Tuning a minibinder against a DUF1573 protein

The starting design is a 66-residue minibinder that lays a short strand and two helices against a DUF1573 domain-containing protein from Duncaniella.

Target: STGLSELASDTLSETLPKVISNTNNIVDVDENIINLEKVQVGSSLHRDVLFSNIGNDTVFINKVVASCNCMELVFMEEYLKPNSDIKAILNYKADTIPESIEGTIHIFYKDFESPSVIQIKGLKIN

Starting design: NEDENENIVIPEDDFRQFLRDFREEFERRKRELGLEDDEDGARRLKRRLFERHRRRVKRRARARQQ

Here is the predicted structure of the unmutated complex.
Amino acid sequence: STGLSELASDTLSETLPKVISNTNNIVDVDENIINLEKVQVGSSLHRDVLFSNIGNDTVFINKVVASCNCMELVFMEEYLKPNSDIKAILNYKADTIPESIEGTIHIFYKDFESPSVIQIKGLKIN
Amino acid sequence: NEDENENIVIPEDDFRQFLRDFREEFERRKRELGLEDDEDGARRLKRRLFERHRRRVKRRARARQQ
Repeated sequence: STGLSELASDTLSETLPKVISNTNNIVDVDENIINLEKVQVGSSLHRDVLFSNIGNDTVFINKVVASCNCMELVFMEEYLKPNSDIKAILNYKADTIPESIEGTIHIFYKDFESPSVIQIKGLKIN
Repeated sequence: NEDENENIVIPEDDFRQFLRDFREEFERRKRELGLEDDEDGARRLKRRLFERHRRRVKRRARARQQ
């Protein structure tokens, strides 16, 4: 039945661990899903991405991890003052294989557990 | 400004040249304006120059797509 898949799995555990959201509530990203639509194979596609510090402390960018070397996120500043924003440039470098695009970029901040996550979608075409 | 945040094709070499040109101008202007020891002033200059160069590159890329 459908009920067995729900959380009744606690039969193996004395305590149910709390579900903690890993959503980043300190830095807002204006588009966390970016659809590149149709990208010609072999081209480089660019898009601006806005990052806003909605917290009360200066936030430092620690590292940026992309799911492939075909994409990068270029920042001109390494930190965000409270209640300020910066723009970064997404650079997607399409190879010559016409297939769907599925990727992620994680942005990690100093002293915070939760990264910002951007999903990249699209289709490489001839 | 409905086109302000769109997907824009820029050849990789042109993108790298844009970044180099921006960096060179920023360093030159920082020296000319005596901002080496003025972190906030230098940061304001950097942001202004980056926006100017970025707008220029985007306009040129849009013109090529017509």

The binder's I8 and I10 pair backbone to backbone with target H46 and S44. On its first helix, E12 hydrogen-bonds to target S44 and N91, while F15 and F18 cover target I89. Its second helix sets F50 against target M76 and I89, surrounded by charged side chains.

All structures and outcomes here are computed, reflecting how a model sees the interface rather than any experiment. Each trial starts from the running best, and residues belong to the binder unless marked as the target's.

1. What comes of F to Q at position 18, R to E at 43, E to Y at 51 and R to E at 54? Prediction: The design ranks far lower, with no reliable placement. R54 forms a salt bridge with target D48, which glutamate would probably repel, and losing the F18 ring may uncover target I89.

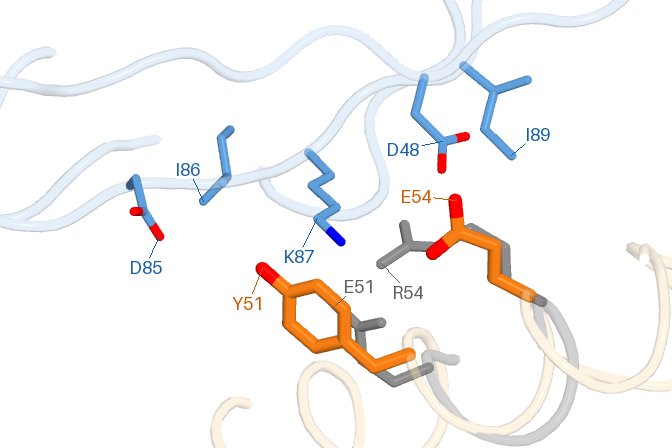
R to E at 54 and E to Y at 51, overlaid on the earlier pose near target D48, K87 and I89, with old side chains gray, new ones orange and target residues blue. The close-ups each come from a single predicted structure, whose polar contacts are dashed; only those that persist from model to model count as bonds in the text.

2. How about I to L at position 10, R to I at 16, F to Y at 50 and E to D at 51? Prediction: Binding is far less likely, by the model, which cannot settle on a pose. Isoleucine cannot keep R16's salt bridge to target E72, and tyrosine's hydroxyl may sit poorly beside nonpolar target M76 and I89.

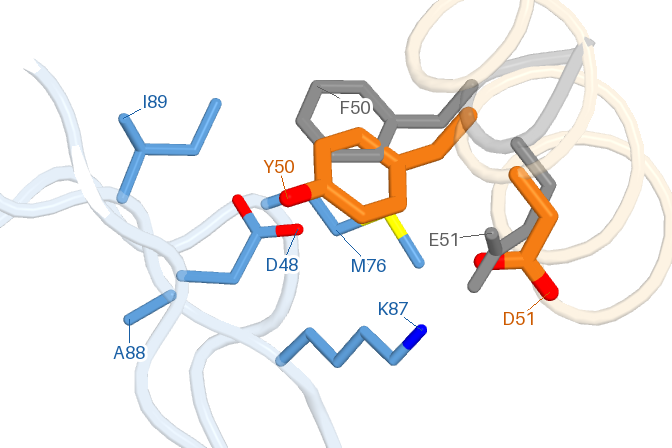
F to Y at 50 and E to D at 51, overlaid on the earlier pose near target M76, K87 and I89.

3. What follows from E to R at position 6, F to L at 15, R to S at 47 and R to Q at 54? Prediction: The set is strongly deleterious, leaving the pose uncertain. F15 nestles among target H46, V74, I89 and N91, a space leucine may underfill, though the lost arginines could matter too.

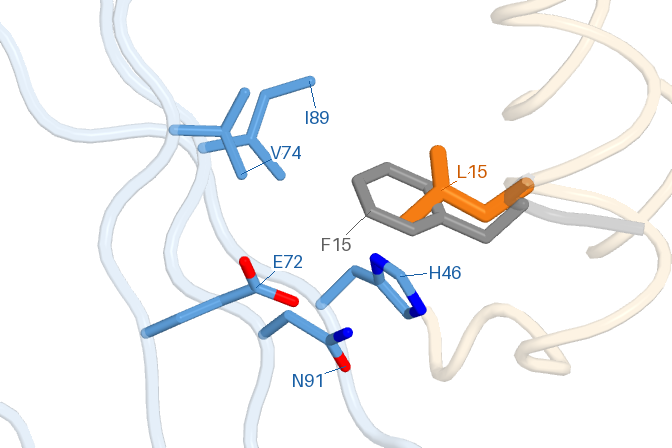
F to L at 15, overlaid on the earlier pose among target H46, V74, I89 and N91.

4. What does K to R at position 46 do? Prediction: It ranks higher and becomes the running best. Lysine only grazes target M76, whereas arginine lies against target E77 and forms a salt bridge with it. The charge is unchanged, so arginine's longer reach and broader tip probably explain the gain.

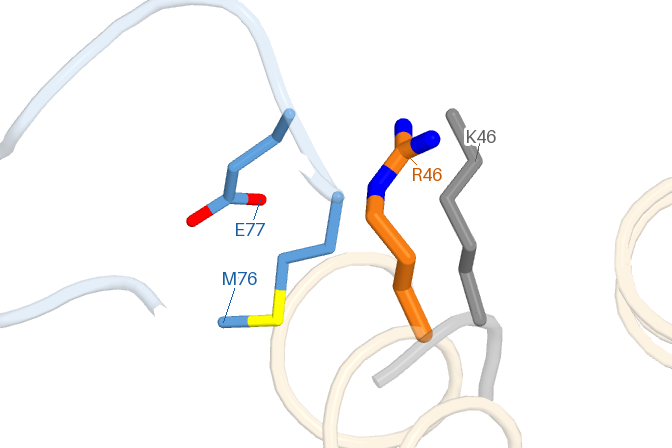
K to R at 46, beside target M76 and E77.

5. And E to H at position 12 with E to T at 51? Prediction: The pair ranks far lower and has no dependable pose. In the running best, E12 hydrogen-bonds to target S44 and N91, and E51 pairs with target K87. Losing either could be responsible.

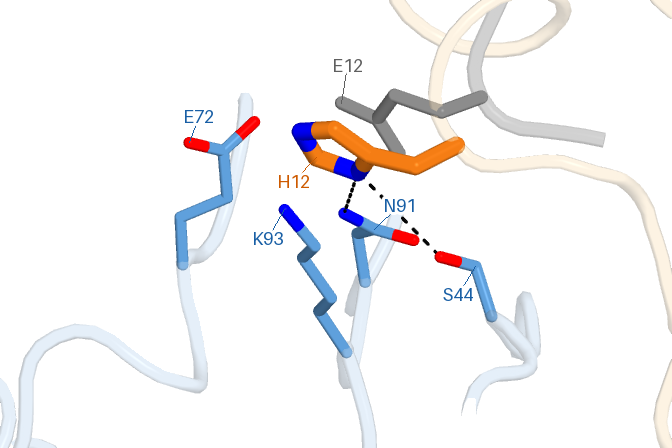
E to H at 12, near target S44, E72, N91 and K93.

6. What of I to Y at position 10, F to M at 18, R to L at 23 and R to M at 54? Prediction: The model finds binding much less likely and the placement unclear. Tyrosine may crowd the spot where I10 meets target H46, and methionine cannot reproduce R54's salt bridge to target D48.

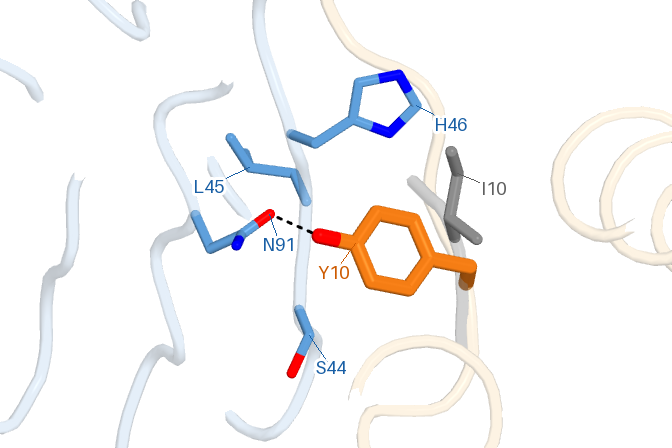
I to Y at 10, near target S44, L45 and H46.

7. How do I to W at position 8 and R to W at 54 fare? Prediction: They are beneficial together, and both carry forward. W54 trades a salt bridge with target D48 for a hydrogen bond, stays against target I89 and adds contact with target H46. Its broad ring and NH group plausibly suit this partly nonpolar patch. W8 retains the backbone pairing, and neither swap is tested alone.

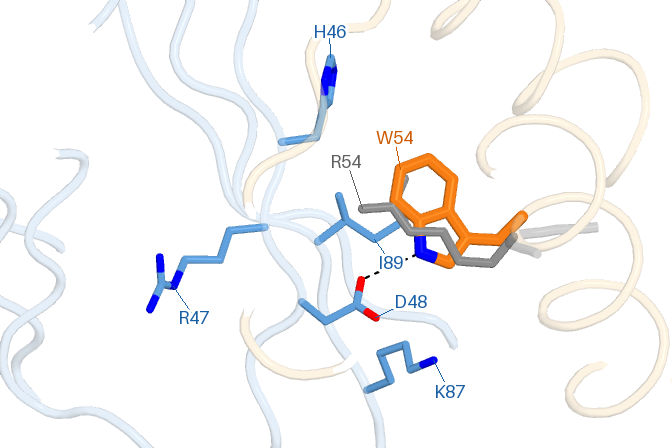
R to W at 54, among target H46, D48 and I89.

8. What happens with I to V at position 10, E to N at 12, R to I at 43 and F to Y at 50? Prediction: The variant ranks far below the running best, without a trustworthy pose. R43 lies along target E77, Y79 and K81, and isoleucine lacks the charge for its salt bridge to target E77, one of several possible causes.

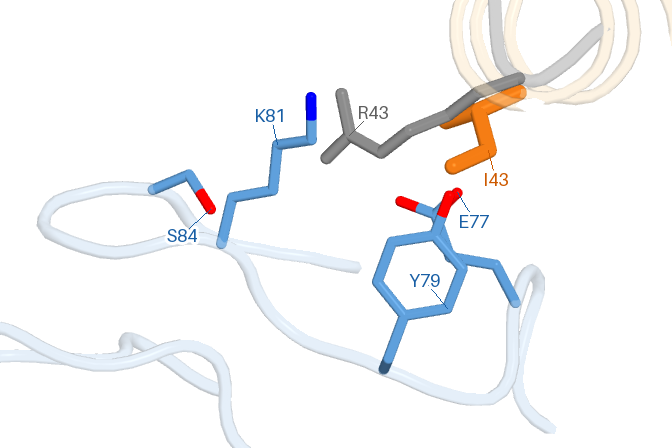
R to I at 43, overlaid on the earlier pose near target E77, Y79 and K81.

9. What about E to D at position 2, E to P at 4, W to I at 8 and E to L at 51? Prediction: This design ranks higher and takes over as the running best. L51 gives up a salt bridge to target K87 but rests against both target K87 and M76, perhaps extending the nonpolar core. The restored I8 again leans on target H46, while D2 and P4 make little or no contact.

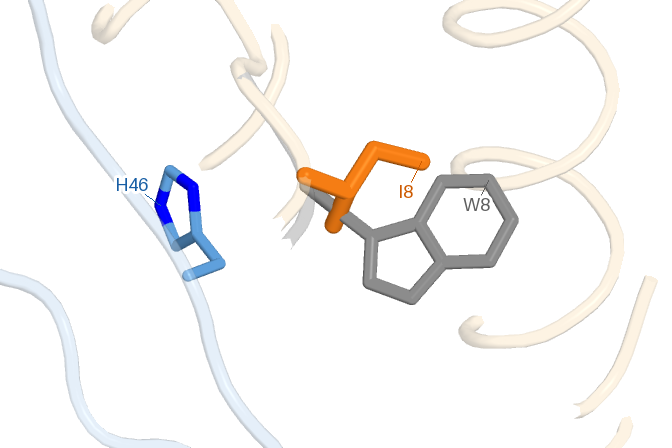
W to I at 8, beside target H46.

10. Where do I to V at position 8, P to L at 11, E to D at 12 and D to E at 40 lead? Prediction: They are strongly deleterious. The binder shifts, and none of the new residues holds a steady contact. Position 8 loses its pairing with target H46, position 12 its hydrogen bonds, and position 40 its salt bridge to target K81.

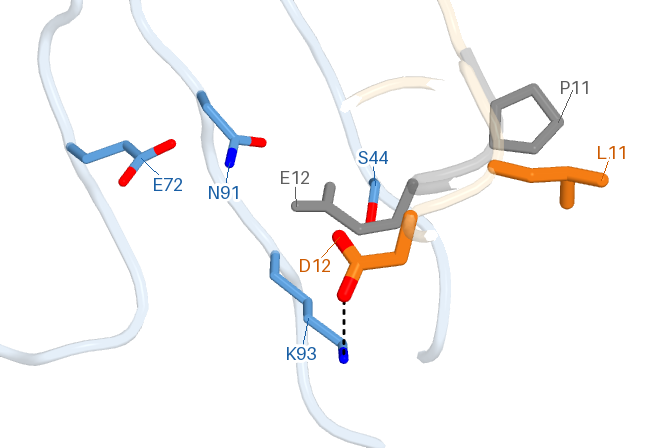
E to D at 12 and P to L at 11, with target S44, E72, N91 and K93.

11. How does the design take N to P at position 5, E to R at 12, R to K at 47 and K to Q at 58? Prediction: It ranks far lower and cannot be placed reliably. The charge at 12 reverses, and lysine may not match R47's network of bonds to target E77 and D85.

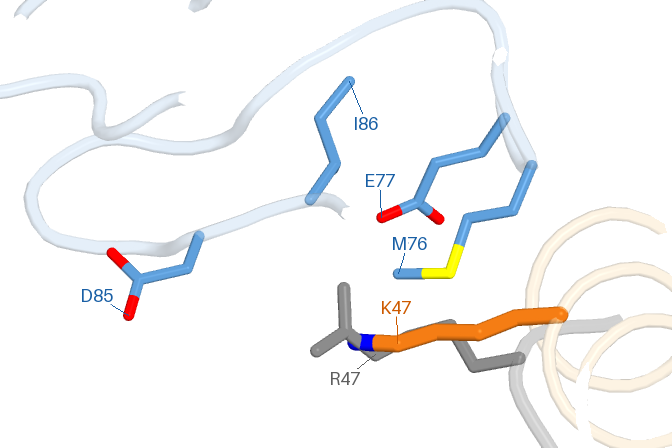
R to K at 47, near target M76, E77 and D85.

12. What results from V to L at position 9, E to H at 12, R to F at 47 and L to S at 51? Prediction: By the model, binding is far less likely, and no clear pose emerges. Besides the loss of E12, phenylalanine cannot form R47's salt bridges, and serine offers target M76 little nonpolar surface.

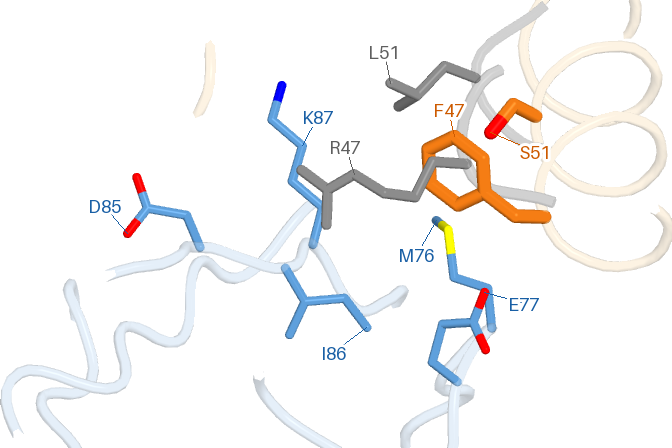
R to F at 47 and L to S at 51, near target M76, E77, D85 and K87.

13. And E to D at position 6, V to M at 9, E to N at 12 and K to Q at 58? Prediction: The combination ranks far lower. M9 gains contact with target L45, but N12 loses the hydrogen bond to target S44 while keeping that to target N91. The salt bridges from position 58 to target D48 and from R47 to target D85 also vanish, so the losses probably dominate.

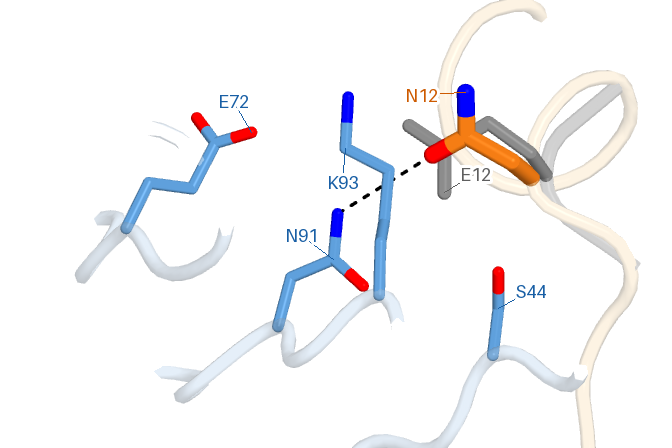
E to N at 12, near target S44, N91 and K93.

14. What is the effect of E to S at position 12, F to W at 15, R to H at 43 and R to W at 47? Prediction: It is strongly deleterious, with the pose unresolved. Both replaced arginines pair with target E77 in the running best, and tryptophan may overfill the space F15 occupies.

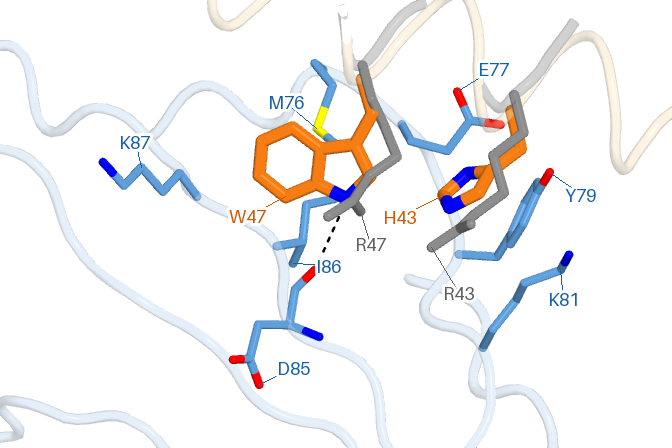
R to W at 47 and R to H at 43, near target E77, Y79 and D85.

15. How about F to M at position 18 with F to L at 50? Prediction: The design ranks lower. Both rings touch target I89, whereas M18 makes no lasting contact and L50 reaches only target M76. These side chains seem too small to cover the patch.

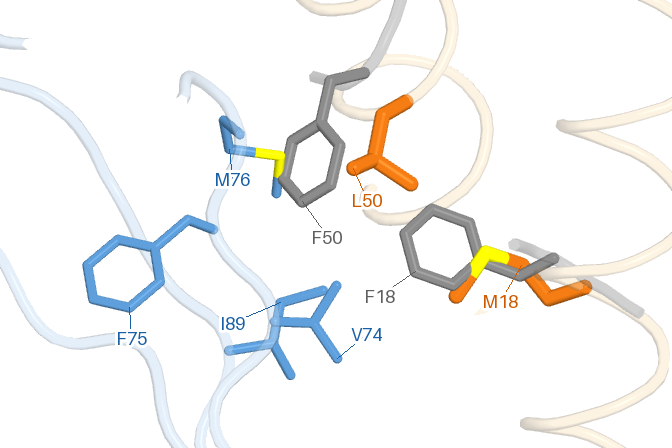
F to L at 50 and F to M at 18, near target V74, M76 and I89.

16. What does I to V at positions 8 and 10 do? Prediction: It is about neutral, and the running best stays. Both valines preserve the strand pairing and contact with target H46. This suggests that other swaps drive the drops in trials 8 and 10.

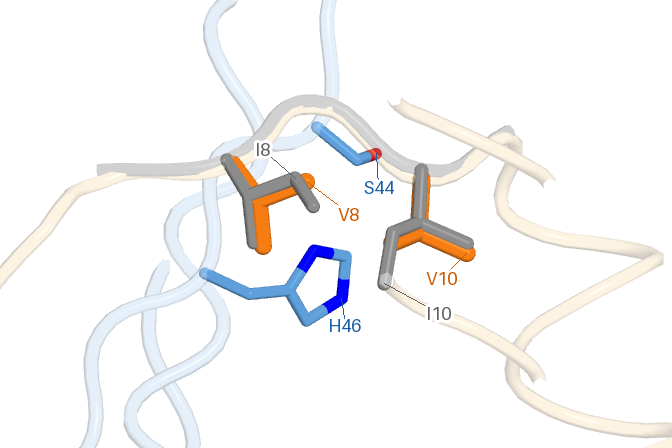
I to V at 8 and 10, beside target S44 and H46.

17. What comes of R to K at position 46 with F to L at 50? Prediction: The model rates binding far less likely. K46 pairs with target E78, abandoning arginine's contacts with target M76 and E77, and L50 again misses target I89. Trials 4 and 15 suggest that both swaps contribute.

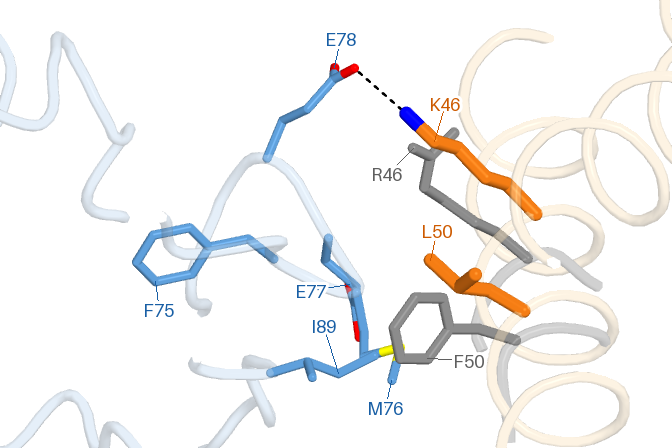
F to L at 50 and R to K at 46, near target M76, E77, E78 and I89.

18. How do N to D at position 5, V to E at 9, I to V at 10 and E to D at 12 fare? Prediction: They rank lower. D12 only brushes target S44 and N91, apparently too short to hydrogen-bond as glutamate does. D5 also brings negative charge near target E31, which may add to the cost.

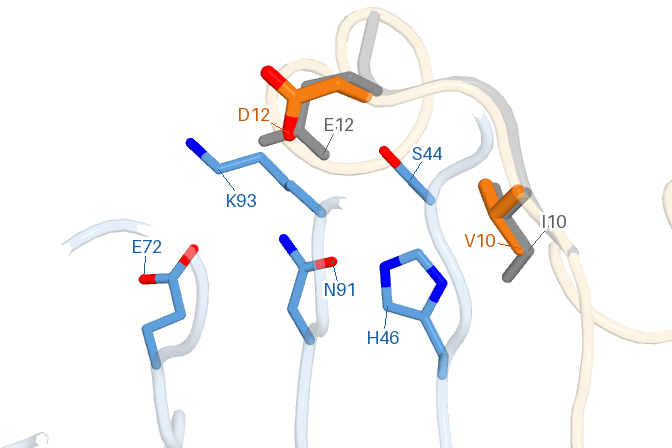
E to D at 12 and I to V at 10, near target S44, H46 and N91.

The overall best comes from trial 9 and ranks far higher than the start, with a confidently predicted interface. It carries E to D at position 2, E to P at 4, K to R at 46, E to L at 51 and R to W at 54.

Final design: NDDPNENIVIPEDDFRQFLRDFREEFERRKRELGLEDDEDGARRLRRRLFLRHWRRVKRRARARQQ

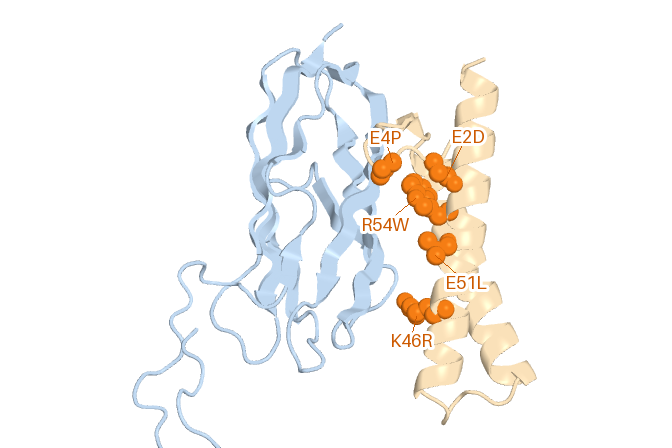
The final complex, with the target pale blue, the binder pale orange and side chains that differ from the start as orange spheres.

For this target, the predictions favor a strand paired with target S44 and H46, with isoleucine or valine at 8 and 10. They favor a nonpolar core over target H46, V74, M76 and I89, built from phenylalanines at 15, 18 and 50, leucine at 51 and tryptophan at 54. Around it, arginines at 43, 46 and 47 face the acidic patch of target E77 and D85, while R16, D40 and K58 pair with target E72, K81 and D48, respectively.

Position 12 appears to need glutamate's reach to target S44 and N91: every variant that replaces it ranks lower, although each carries other swaps too. Only arginine at 46 is supported by a lone swap. Within those limits, the predictions argue against replacing E12, shrinking the core rings or stripping the rim of its salt bridges.